# Nanobody replacements at the surface of a GIY-YIG domain

The surface this nanobody covers on its target, a GIY-YIG domain-containing protein, runs from a charged N-terminal segment across strands bearing aromatic side chains to a helix near the C-terminus. All structures and binding effects described here come from computation, not measurement.

Target sequence: MKERFFYVYILTNQWNTVLYIGVTGNLIKRIFEHKNKVVEGFSNKYKLNKLIYFETFTTFEEAVKREKQLKNWHREWKLNLIKTMNPEFKDLYSEII

Starting nanobody: DVQLVESGGGLVQPGGSLRLSCAASGFTFSSYAMGWFRQAPGKEREFIGTIYKSGKITWYAVSEKGRFTISRDNSKNTLYLQMNSLRPEDTAVYYCARIDVIGGIQIADYWGQGTLVTVSS

Backbone model:
Amino acid sequence: MKERFFYVYILTNQWNTVLYIGVTGNLIKRIFEHKNKVVEGFSNKYKLNKLIYFETFTTFEEAVKREKQLKNWHREWKLNLIKTMNPEFKDLYSEII
Amino acid sequence: DVQLVESGGGLVQPGGSLRLSCAASGFTFSSYAMGWFRQAPGKEREFIGTIYKSGKITWYAVSEKGRFTISRDNSKNTLYLQMNSLRPEDTAVYYCARIDVIGGIQIADYWGQGTLVTVSS
């Protein structure tokens, strides 16, 4: 249990029109919560529950730093980043469970 | 019992290439994400990257700068690390690890014994 992971992740809706960026130490549970509308706020209101991108870190500090960086990016920069991993904007949830 | 056995390490000149293998047994390989790590003498273990179940999704630590490629062959239960443009700083013991979900948390839960890579001029 020494090598736990932390994640920066990006959610979108079914039309790929709105992006949500978050950070978590429990990616599977967090995405499950989004998909089952357990999480209150912006992502639930707009049905942002499709996982289209994530980055993996071994420290929380690195993940938070990256989250802040990505939140400051222009939308086009975020879309280009997502396309390097997931050009079809498929839901990646099945890859991680 | 889960076993991971790394191989392919050795002595290589700067600028050279090596391909490491990780043979997996004792579990359904295609059902797990896998990772590569390394530990240089006197340093903390460093995360290299992750490859997910299908082999189509990978993630790499920024420090690698595109020199390393992780791949897997699910039909052979084998994980690979292709290392190019090797530098003396890459000298380390390289470990593969299985990434499991325990209580909803992804954890590197089983590790190989490691294979030594030495890059010297």
């Amino acid at each position: 249990m020494k090598e736990r992971f932390f994640y920066v992740y990006i959610l979108t809706n079914q039309w790929n029109t709105v992006l949500y960026i978050g950070v978590t130490g429990n990616l599977i549970k967090r995405i499950f919560e989004h998909k089952n509308k357990v999480v209150e706020g912006f992502s639930n209101k707009y049905k942002l529950n499709k996982l289209i991108y994530f980055e993996t870190f071994t420290t929380f500090e690195e993940a938070v730093k990256r989250e802040k960086q990505l939140k400051n990016w222009h939308r086009e920069w975020k879309l280009n980043l997502i396309k390097t991993m997931n050009p079809e904007f498929k839901d990646l949830y099945s890859e991680i469970i | 019992d889960v076993q991971l056995v790394e191989s392919g390490g050795g002595l290589v000149q700067p600028g050279g290439s090596l391909r490491l293998s990780c043979a997996a047994s004792g579990f359904t390989f295609s059902s797990y994400a896998m990772g590569w790590f390394r530990q240089a003498p006197g340093k903390e273990r460093e995360f290299i990257g992750t490859i997910y179940k299908s082999g189509k999704i990978t993630w790499y630590a920024v420090s690698e700068k595109g020199r390393f490629t992780i791949s897997r062959d699910n039909s052979k239960n084998t994980l690979y690390l292709q290392m190019n443009s090797l530098r003396p700083e890459d000298t380390a013991v390289y470990y593969c690890a299985r990434i499991d979900v325990i209580g909803g948390i992804q954890i590197a839960d089983y590790w190989g014994q490691g294979t030594l890579v030495t890059v010297s001029s």

Numbering is sequential along each chain, not by an antibody scheme. At the outset, the binder's CDR2 loop lies over target Phe54 to Thr56 and the helix around Glu95. CDR3 covers the target's N-terminal segment, Tyr7 and Ile28, while framework residues Phe37 and Phe47 rest against target Phe5. Each variant is compared with the baseline, the best design up to that point.

## Glutamate in place of Asp109

This variant is predicted to show stronger binding than the starting design. In CDR3, Asp109 has no steady partner, whereas glutamate lies against target Lys2 and forms a salt bridge with it. The extra methylene probably brings the charge within reach. Glu109 joins the baseline.

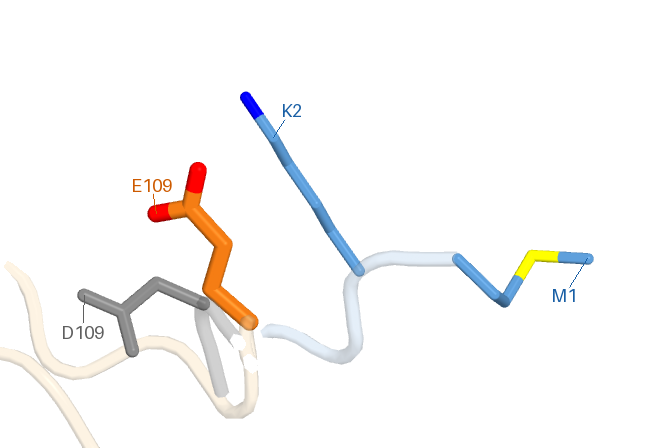
Glutamate (orange) in place of Asp109 (gray), with target Met1 and Lys2 (blue). In every panel, a dashed line is a polar contact in that particular model; only those that persist from model to model count as bonds in the text.

## Leucine in place of Gln106

The mutant is expected to bind more avidly than the baseline. This CDR3 glutamine touches target Tyr7 and Ile28 and hydrogen-bonds to the tyrosine. Leucine gives up the bond but keeps both neighbours, and binder Ala108 gains contact with target Glu3. The patch seems to value a nonpolar partner above a hydrogen bond, and Leu106 is kept.

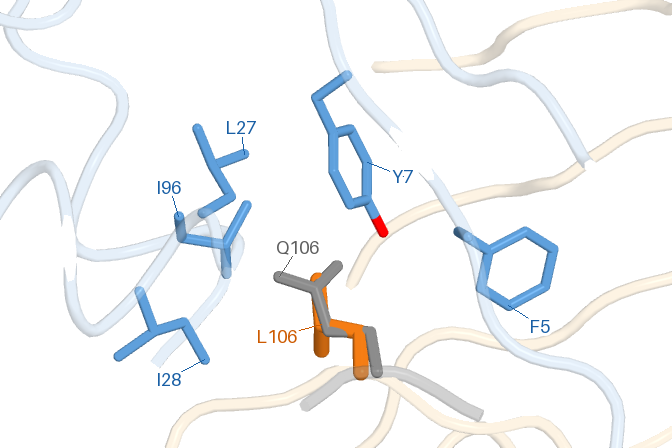
Leucine in place of Gln106, with target Tyr7, Ile28 and Ile96.

## Asparagine in place of Ser54, isoleucine in place of Trp59, aspartate in place of Ile105

The predicted effect of these replacements is stronger binding. In CDR2, Trp59 lies along target Glu55 and Thr56, bonding to the latter's backbone; isoleucine instead meets the hydrophobic Phe54 and Met85. Framework Val62 also settles against target Glu55 and Phe57. In CDR3, Asp105 retains the contact with target Asn26 and adds a salt bridge to Arg4.

Binder Asn54 keeps one of serine's two hydrogen bonds to target Glu95, while binder Tyr52 loses its bond to Thr56 and Lys53 its contacts with Glu95. All three replacements carry forward, though this comparison alone cannot divide the credit.

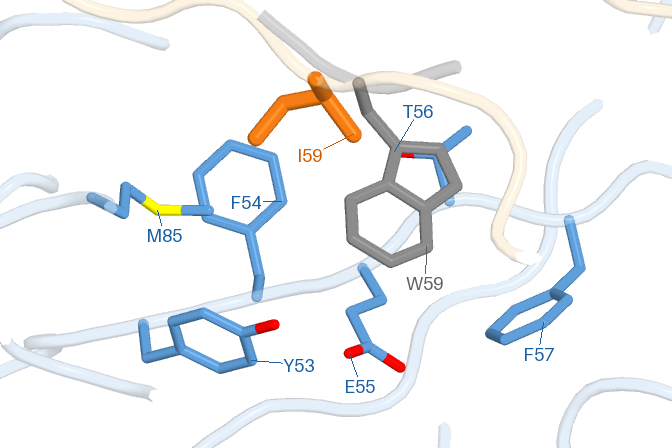
Isoleucine in place of Trp59, with target Phe54, Glu55, Thr56 and Met85.

## Lysine in place of Leu106

Carrying this lysine, the binder is predicted to attach far less firmly. Lysine still touches target Ile28 and adds a hydrogen bond to the backbone of Ile96, but binder Ala108 no longer packs against target Glu3. The new bond probably cannot repay the cost of putting a charge in nonpolar surroundings. Leucine stays.

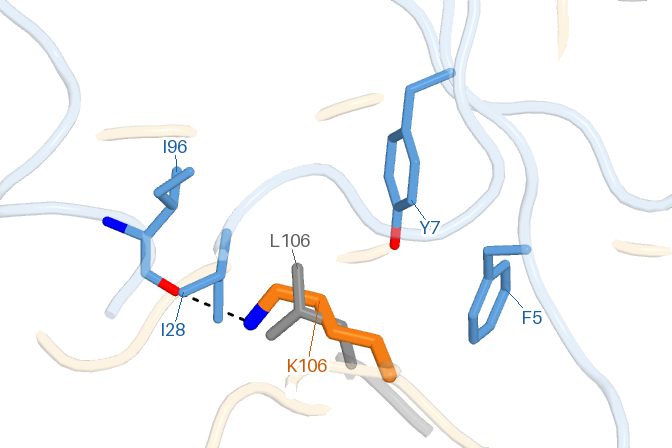
Lysine in place of Leu106, with target Tyr7, Ile28 and Ile96.

## Tyrosine in place of Ile57

The computed effect on binding is negative. Ile57, in CDR2, rests on target Leu92 and Glu95. Tyrosine keeps Leu92 and reaches Phe54 and Met85, but leaves Glu95. The ring may intrude on a patch that binder Ile59 already serves, although the contacts do not settle this.

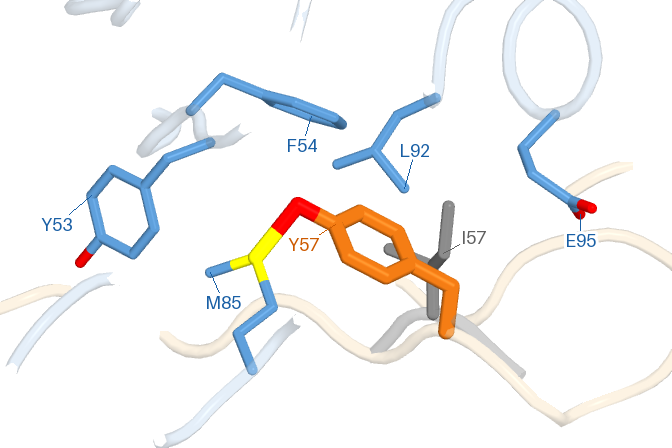
Tyrosine in place of Ile57, with target Phe54, Met85, Leu92 and Glu95.

## Leucine in place of Ile59

Leucine at this CDR2 position is predicted to disfavor binding strongly. Isoleucine sits against target Phe54 and Met85, whereas the leucine variant cannot be placed reliably. Since the two are isomers, I suspect that shape matters here, particularly isoleucine's branch next to the backbone.

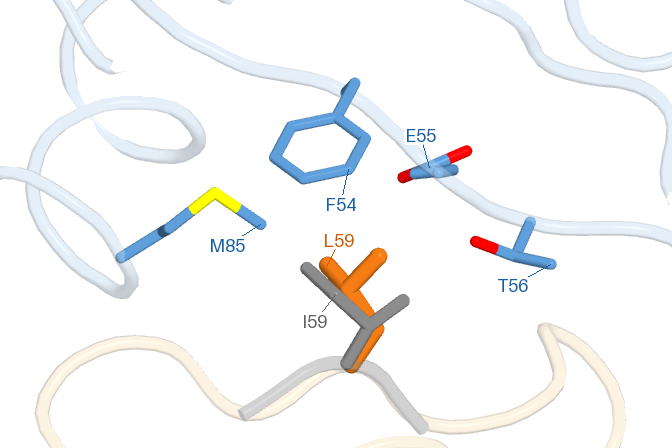
Leucine in place of Ile59, with target Phe54 and Met85.

## Tryptophan in place of Ile59

This reversion is expected to show much weaker binding than the baseline. Tryptophan returns to target Glu55 and Thr56 and recovers its backbone hydrogen bond, but leaves Phe54 and Met85. Binder Val62 loses target Glu55 and Phe57, though binder Ile57 picks up Met85. Because it isolates position 59, this variant argues that isoleucine contributes substantially to the earlier triple replacement.

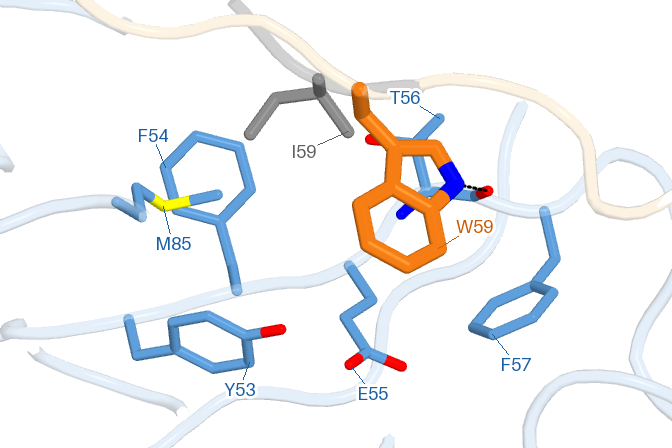
Tryptophan in place of Ile59, with target Phe54, Glu55, Thr56 and Met85.

## Valine in place of Tyr52, tyrosine in place of Ile99, isoleucine in place of Leu106

The mutant is expected to bind far less avidly. In the baseline, Tyr52 of CDR2 covers target Phe54 and Ile96, while Ile99 and Leu106 of CDR3 meet target Phe5 and Ile28, respectively. With all three altered, no dependable binding geometry emerges, and no single replacement can be blamed.

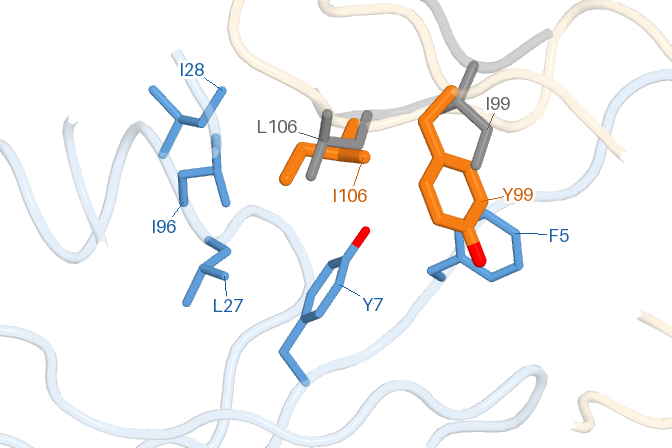
Isoleucine in place of Leu106 and tyrosine in place of Ile99, with target Phe5, Tyr7 and Ile28.

## Tyrosine in place of Ile107

The modelled effect is that binding gets weaker. Ile107, in CDR3, leans on target Lys2. Tyrosine touches both Lys2 and Arg4, but binder Glu109 loses its packing against Lys2, so the ring may gain surface at a neighbour's expense.

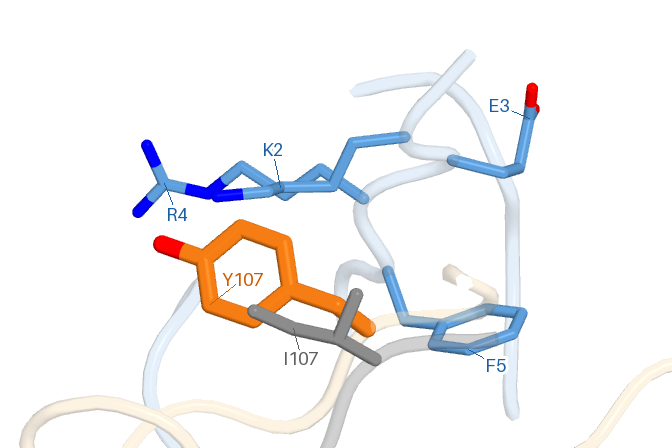
Tyrosine in place of Ile107, with target Lys2 and Arg4.

## Glutamine in place of Ile107

With glutamine here, the binder is predicted to attach less firmly. The side chain trades target Lys2 for Arg4. Taken with the tyrosine result, this suggests that reaching Arg4 from here is worth less than a compact hydrophobic contact with Lys2. Isoleucine remains.

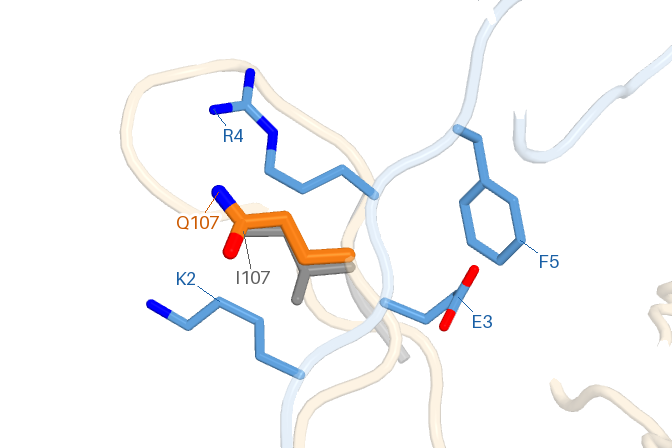
Glutamine in place of Ile107, with target Lys2 and Arg4.

## Tyrosine in place of Ala108

The computed effect on binding is strongly negative. Ala108, in CDR3, makes a backbone-to-backbone hydrogen bond with target Glu3 and tucks against Glu3 and Phe5. The variant yields no trustworthy placement, plausibly because backbones this close leave no room for a ring.

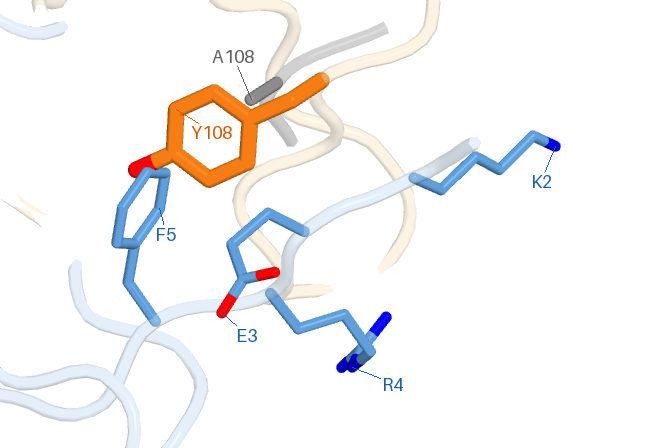
Tyrosine in place of Ala108, laid onto the earlier design's pose, with target Glu3 and Phe5.

## Isoleucine in place of Val101

This replacement in CDR3 is predicted to favor binding. Valine touches target Ile28; isoleucine holds that contact and also reaches Ile97. One added carbon appears to bridge two hydrophobic side chains, and Ile101 enters the baseline.

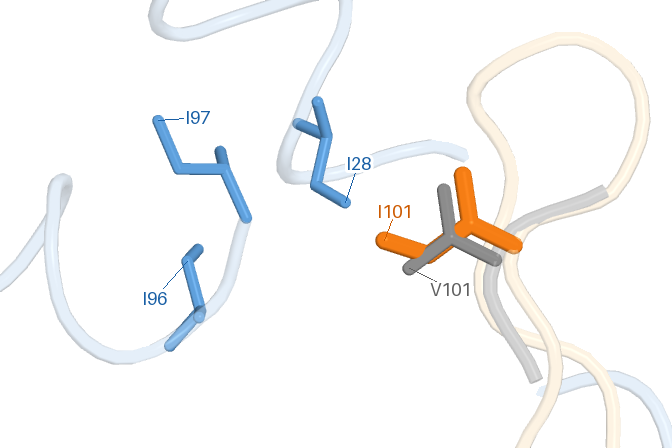
Isoleucine in place of Val101, with target Ile28, Ile96 and Ile97.

## Serine in place of Asn54, tryptophan in place of Ile59, leucine in place of Asp105

This variant is predicted to show weaker binding than the baseline. Tryptophan again exchanges target Phe54 and Met85 for Glu55 and Thr56, and binder Val62 loses Phe57. Leucine keeps target Asn26 but forfeits the salt bridge to Arg4. Meanwhile, binder Ser54, Tyr52 and Lys53 gain hydrogen bonds to target Glu95, Thr56 and Ser94, respectively, which may be why the setback is milder than with tryptophan alone.

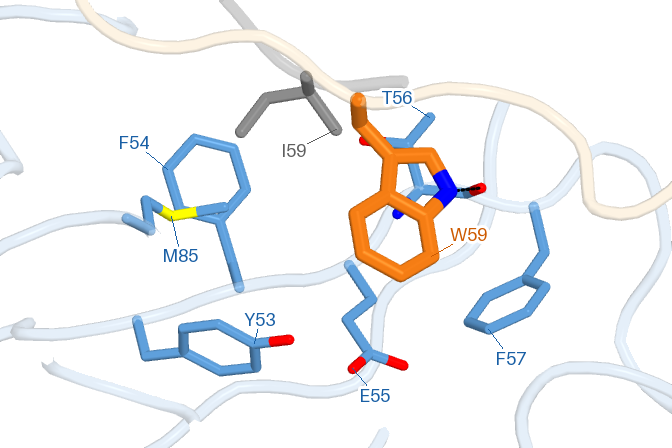
Tryptophan in place of Ile59, with target Phe54, Thr56, Phe57 and Met85.

## Leucine in place of Tyr52

The mutant is expected to bind much less avidly. Tyrosine spans target Phe54 and Ile96, and with leucine the complex cannot be modelled with confidence. A broad aromatic face may be needed here, which would also fit the earlier variant containing valine.

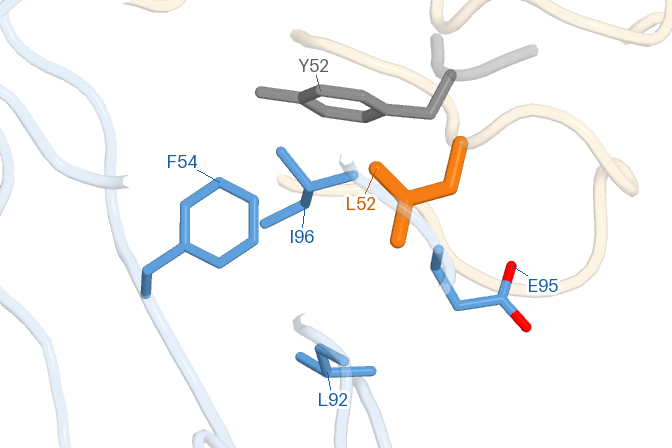
Leucine in place of Tyr52, with target Phe54 and Ile96.

## Tyrosine in place of Asn54, aspartate in place of Ile99, glutamine in place of Ala108

The predicted result is far weaker binding. Tyrosine touches target Glu95 without asparagine's hydrogen bond, and aspartate abandons target Phe5. Glutamine bonds to the backbone of target Glu3, but lacks alanine's backbone pairing and snug packing. Binder Gly103 and Asp105 gain hydrogen bonds to target Asn26, while the Arg4 salt bridge and binder Ile59's contact with Met85 disappear. Uncovering Phe5 is one plausible cause among several.

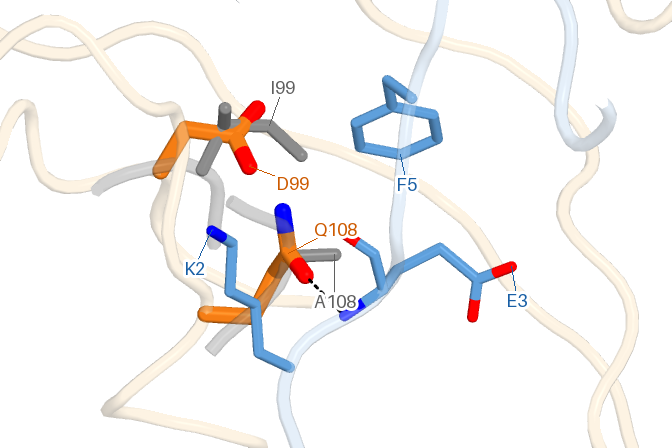
Glutamine in place of Ala108 and aspartate in place of Ile99, with target Lys2, Glu3 and Phe5.

## Histidine in place of Lys56

Carrying histidine, the binder is predicted to attach about as firmly as before. Either side chain at this CDR2 position only grazes target Glu95, so there is probably little to gain or lose. The baseline keeps lysine.

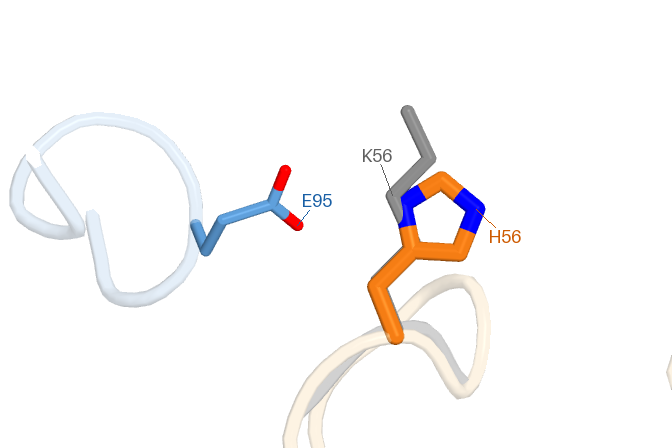
Histidine in place of Lys56, with target Glu95.

## Leucine in place of Ile59, phenylalanine in place of Ile99, arginine in place of Gly104

The computed effect on binding is sharply negative. Leucine keeps target Phe54 but swaps Met85 for Thr56, and phenylalanine stays on target Phe5. Where the CDR3 glycine hardly meets the target, arginine lies against Lys29 and Phe32 and bonds through its backbone to Asn26.

However, binder Asp105 loses its salt bridge, binder Ala108 loses its backbone pairing and Phe5 contact, and binder Lys56 approaches the like-charged target Lys90. Leucine is already predicted to be unfavorable alone, so the shares of the other two replacements remain unclear.

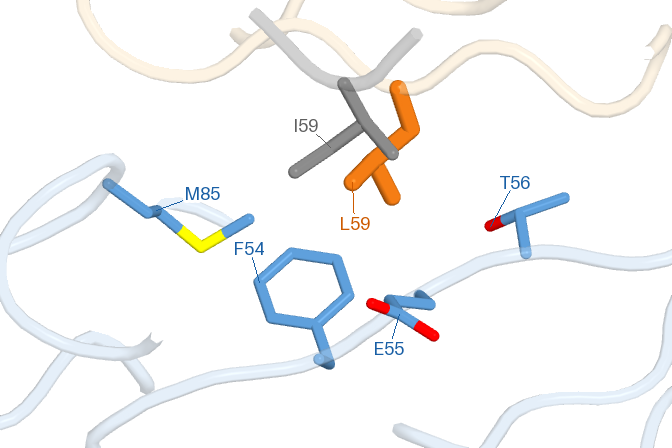
Leucine in place of Ile59, with target Phe54, Thr56 and Met85.

## The resulting design and the target's preferences

The best design carries Asn54, Ile59, Ile101, Asp105, Leu106 and Glu109. It is predicted to bind far better than the starting nanobody, with a confidently modelled interface.

Final sequence: DVQLVESGGGLVQPGGSLRLSCAASGFTFSSYAMGWFRQAPGKEREFIGTIYKNGKITIYAVSEKGRFTISRDNSKNTLYLQMNSLRPEDTAVYYCARIDIIGGDLIAEYWGQGTLVTVSS

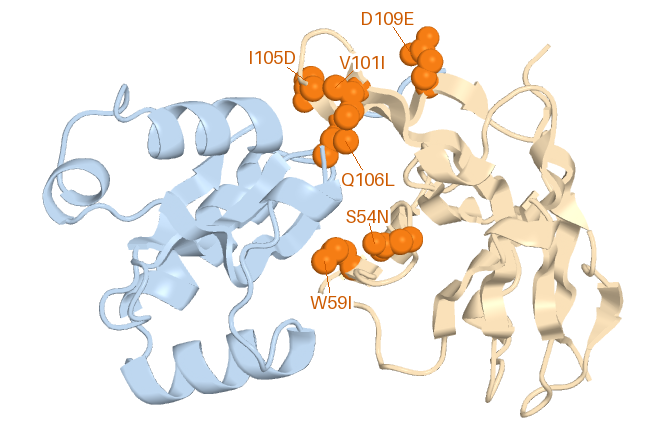
The final complex, with the target pale blue, the binder pale orange and side chains that differ from the start as orange spheres.

The predictions favor closely fitted hydrophobic side chains on two patches. In CDR2, that means aromatic Tyr52 over target Phe54 and Ile96, Ile57 against Leu92, and beta-branched Ile59 against Phe54 and Met85. In CDR3, it means aliphatic Ile101 and Leu106 around target Ile28. Target Phe5 stays covered by binder Ile99, the framework phenylalanines and a small Ala108, whose backbone pairs with target Glu3.

Along the target's N-terminal segment, they favor binder Glu109 and Ile107 beside Lys2. Binder Asp105 opposite Arg4 and Asn54 opposite Glu95 belong to the best design, but neither is tested alone. The predictions argue against a positive charge at binder position 106, bulk at 108, a ring at 57 or 107, and leucine at 52 or 59. They also caution against giving up well-fitted nonpolar packing for extra hydrogen bonds.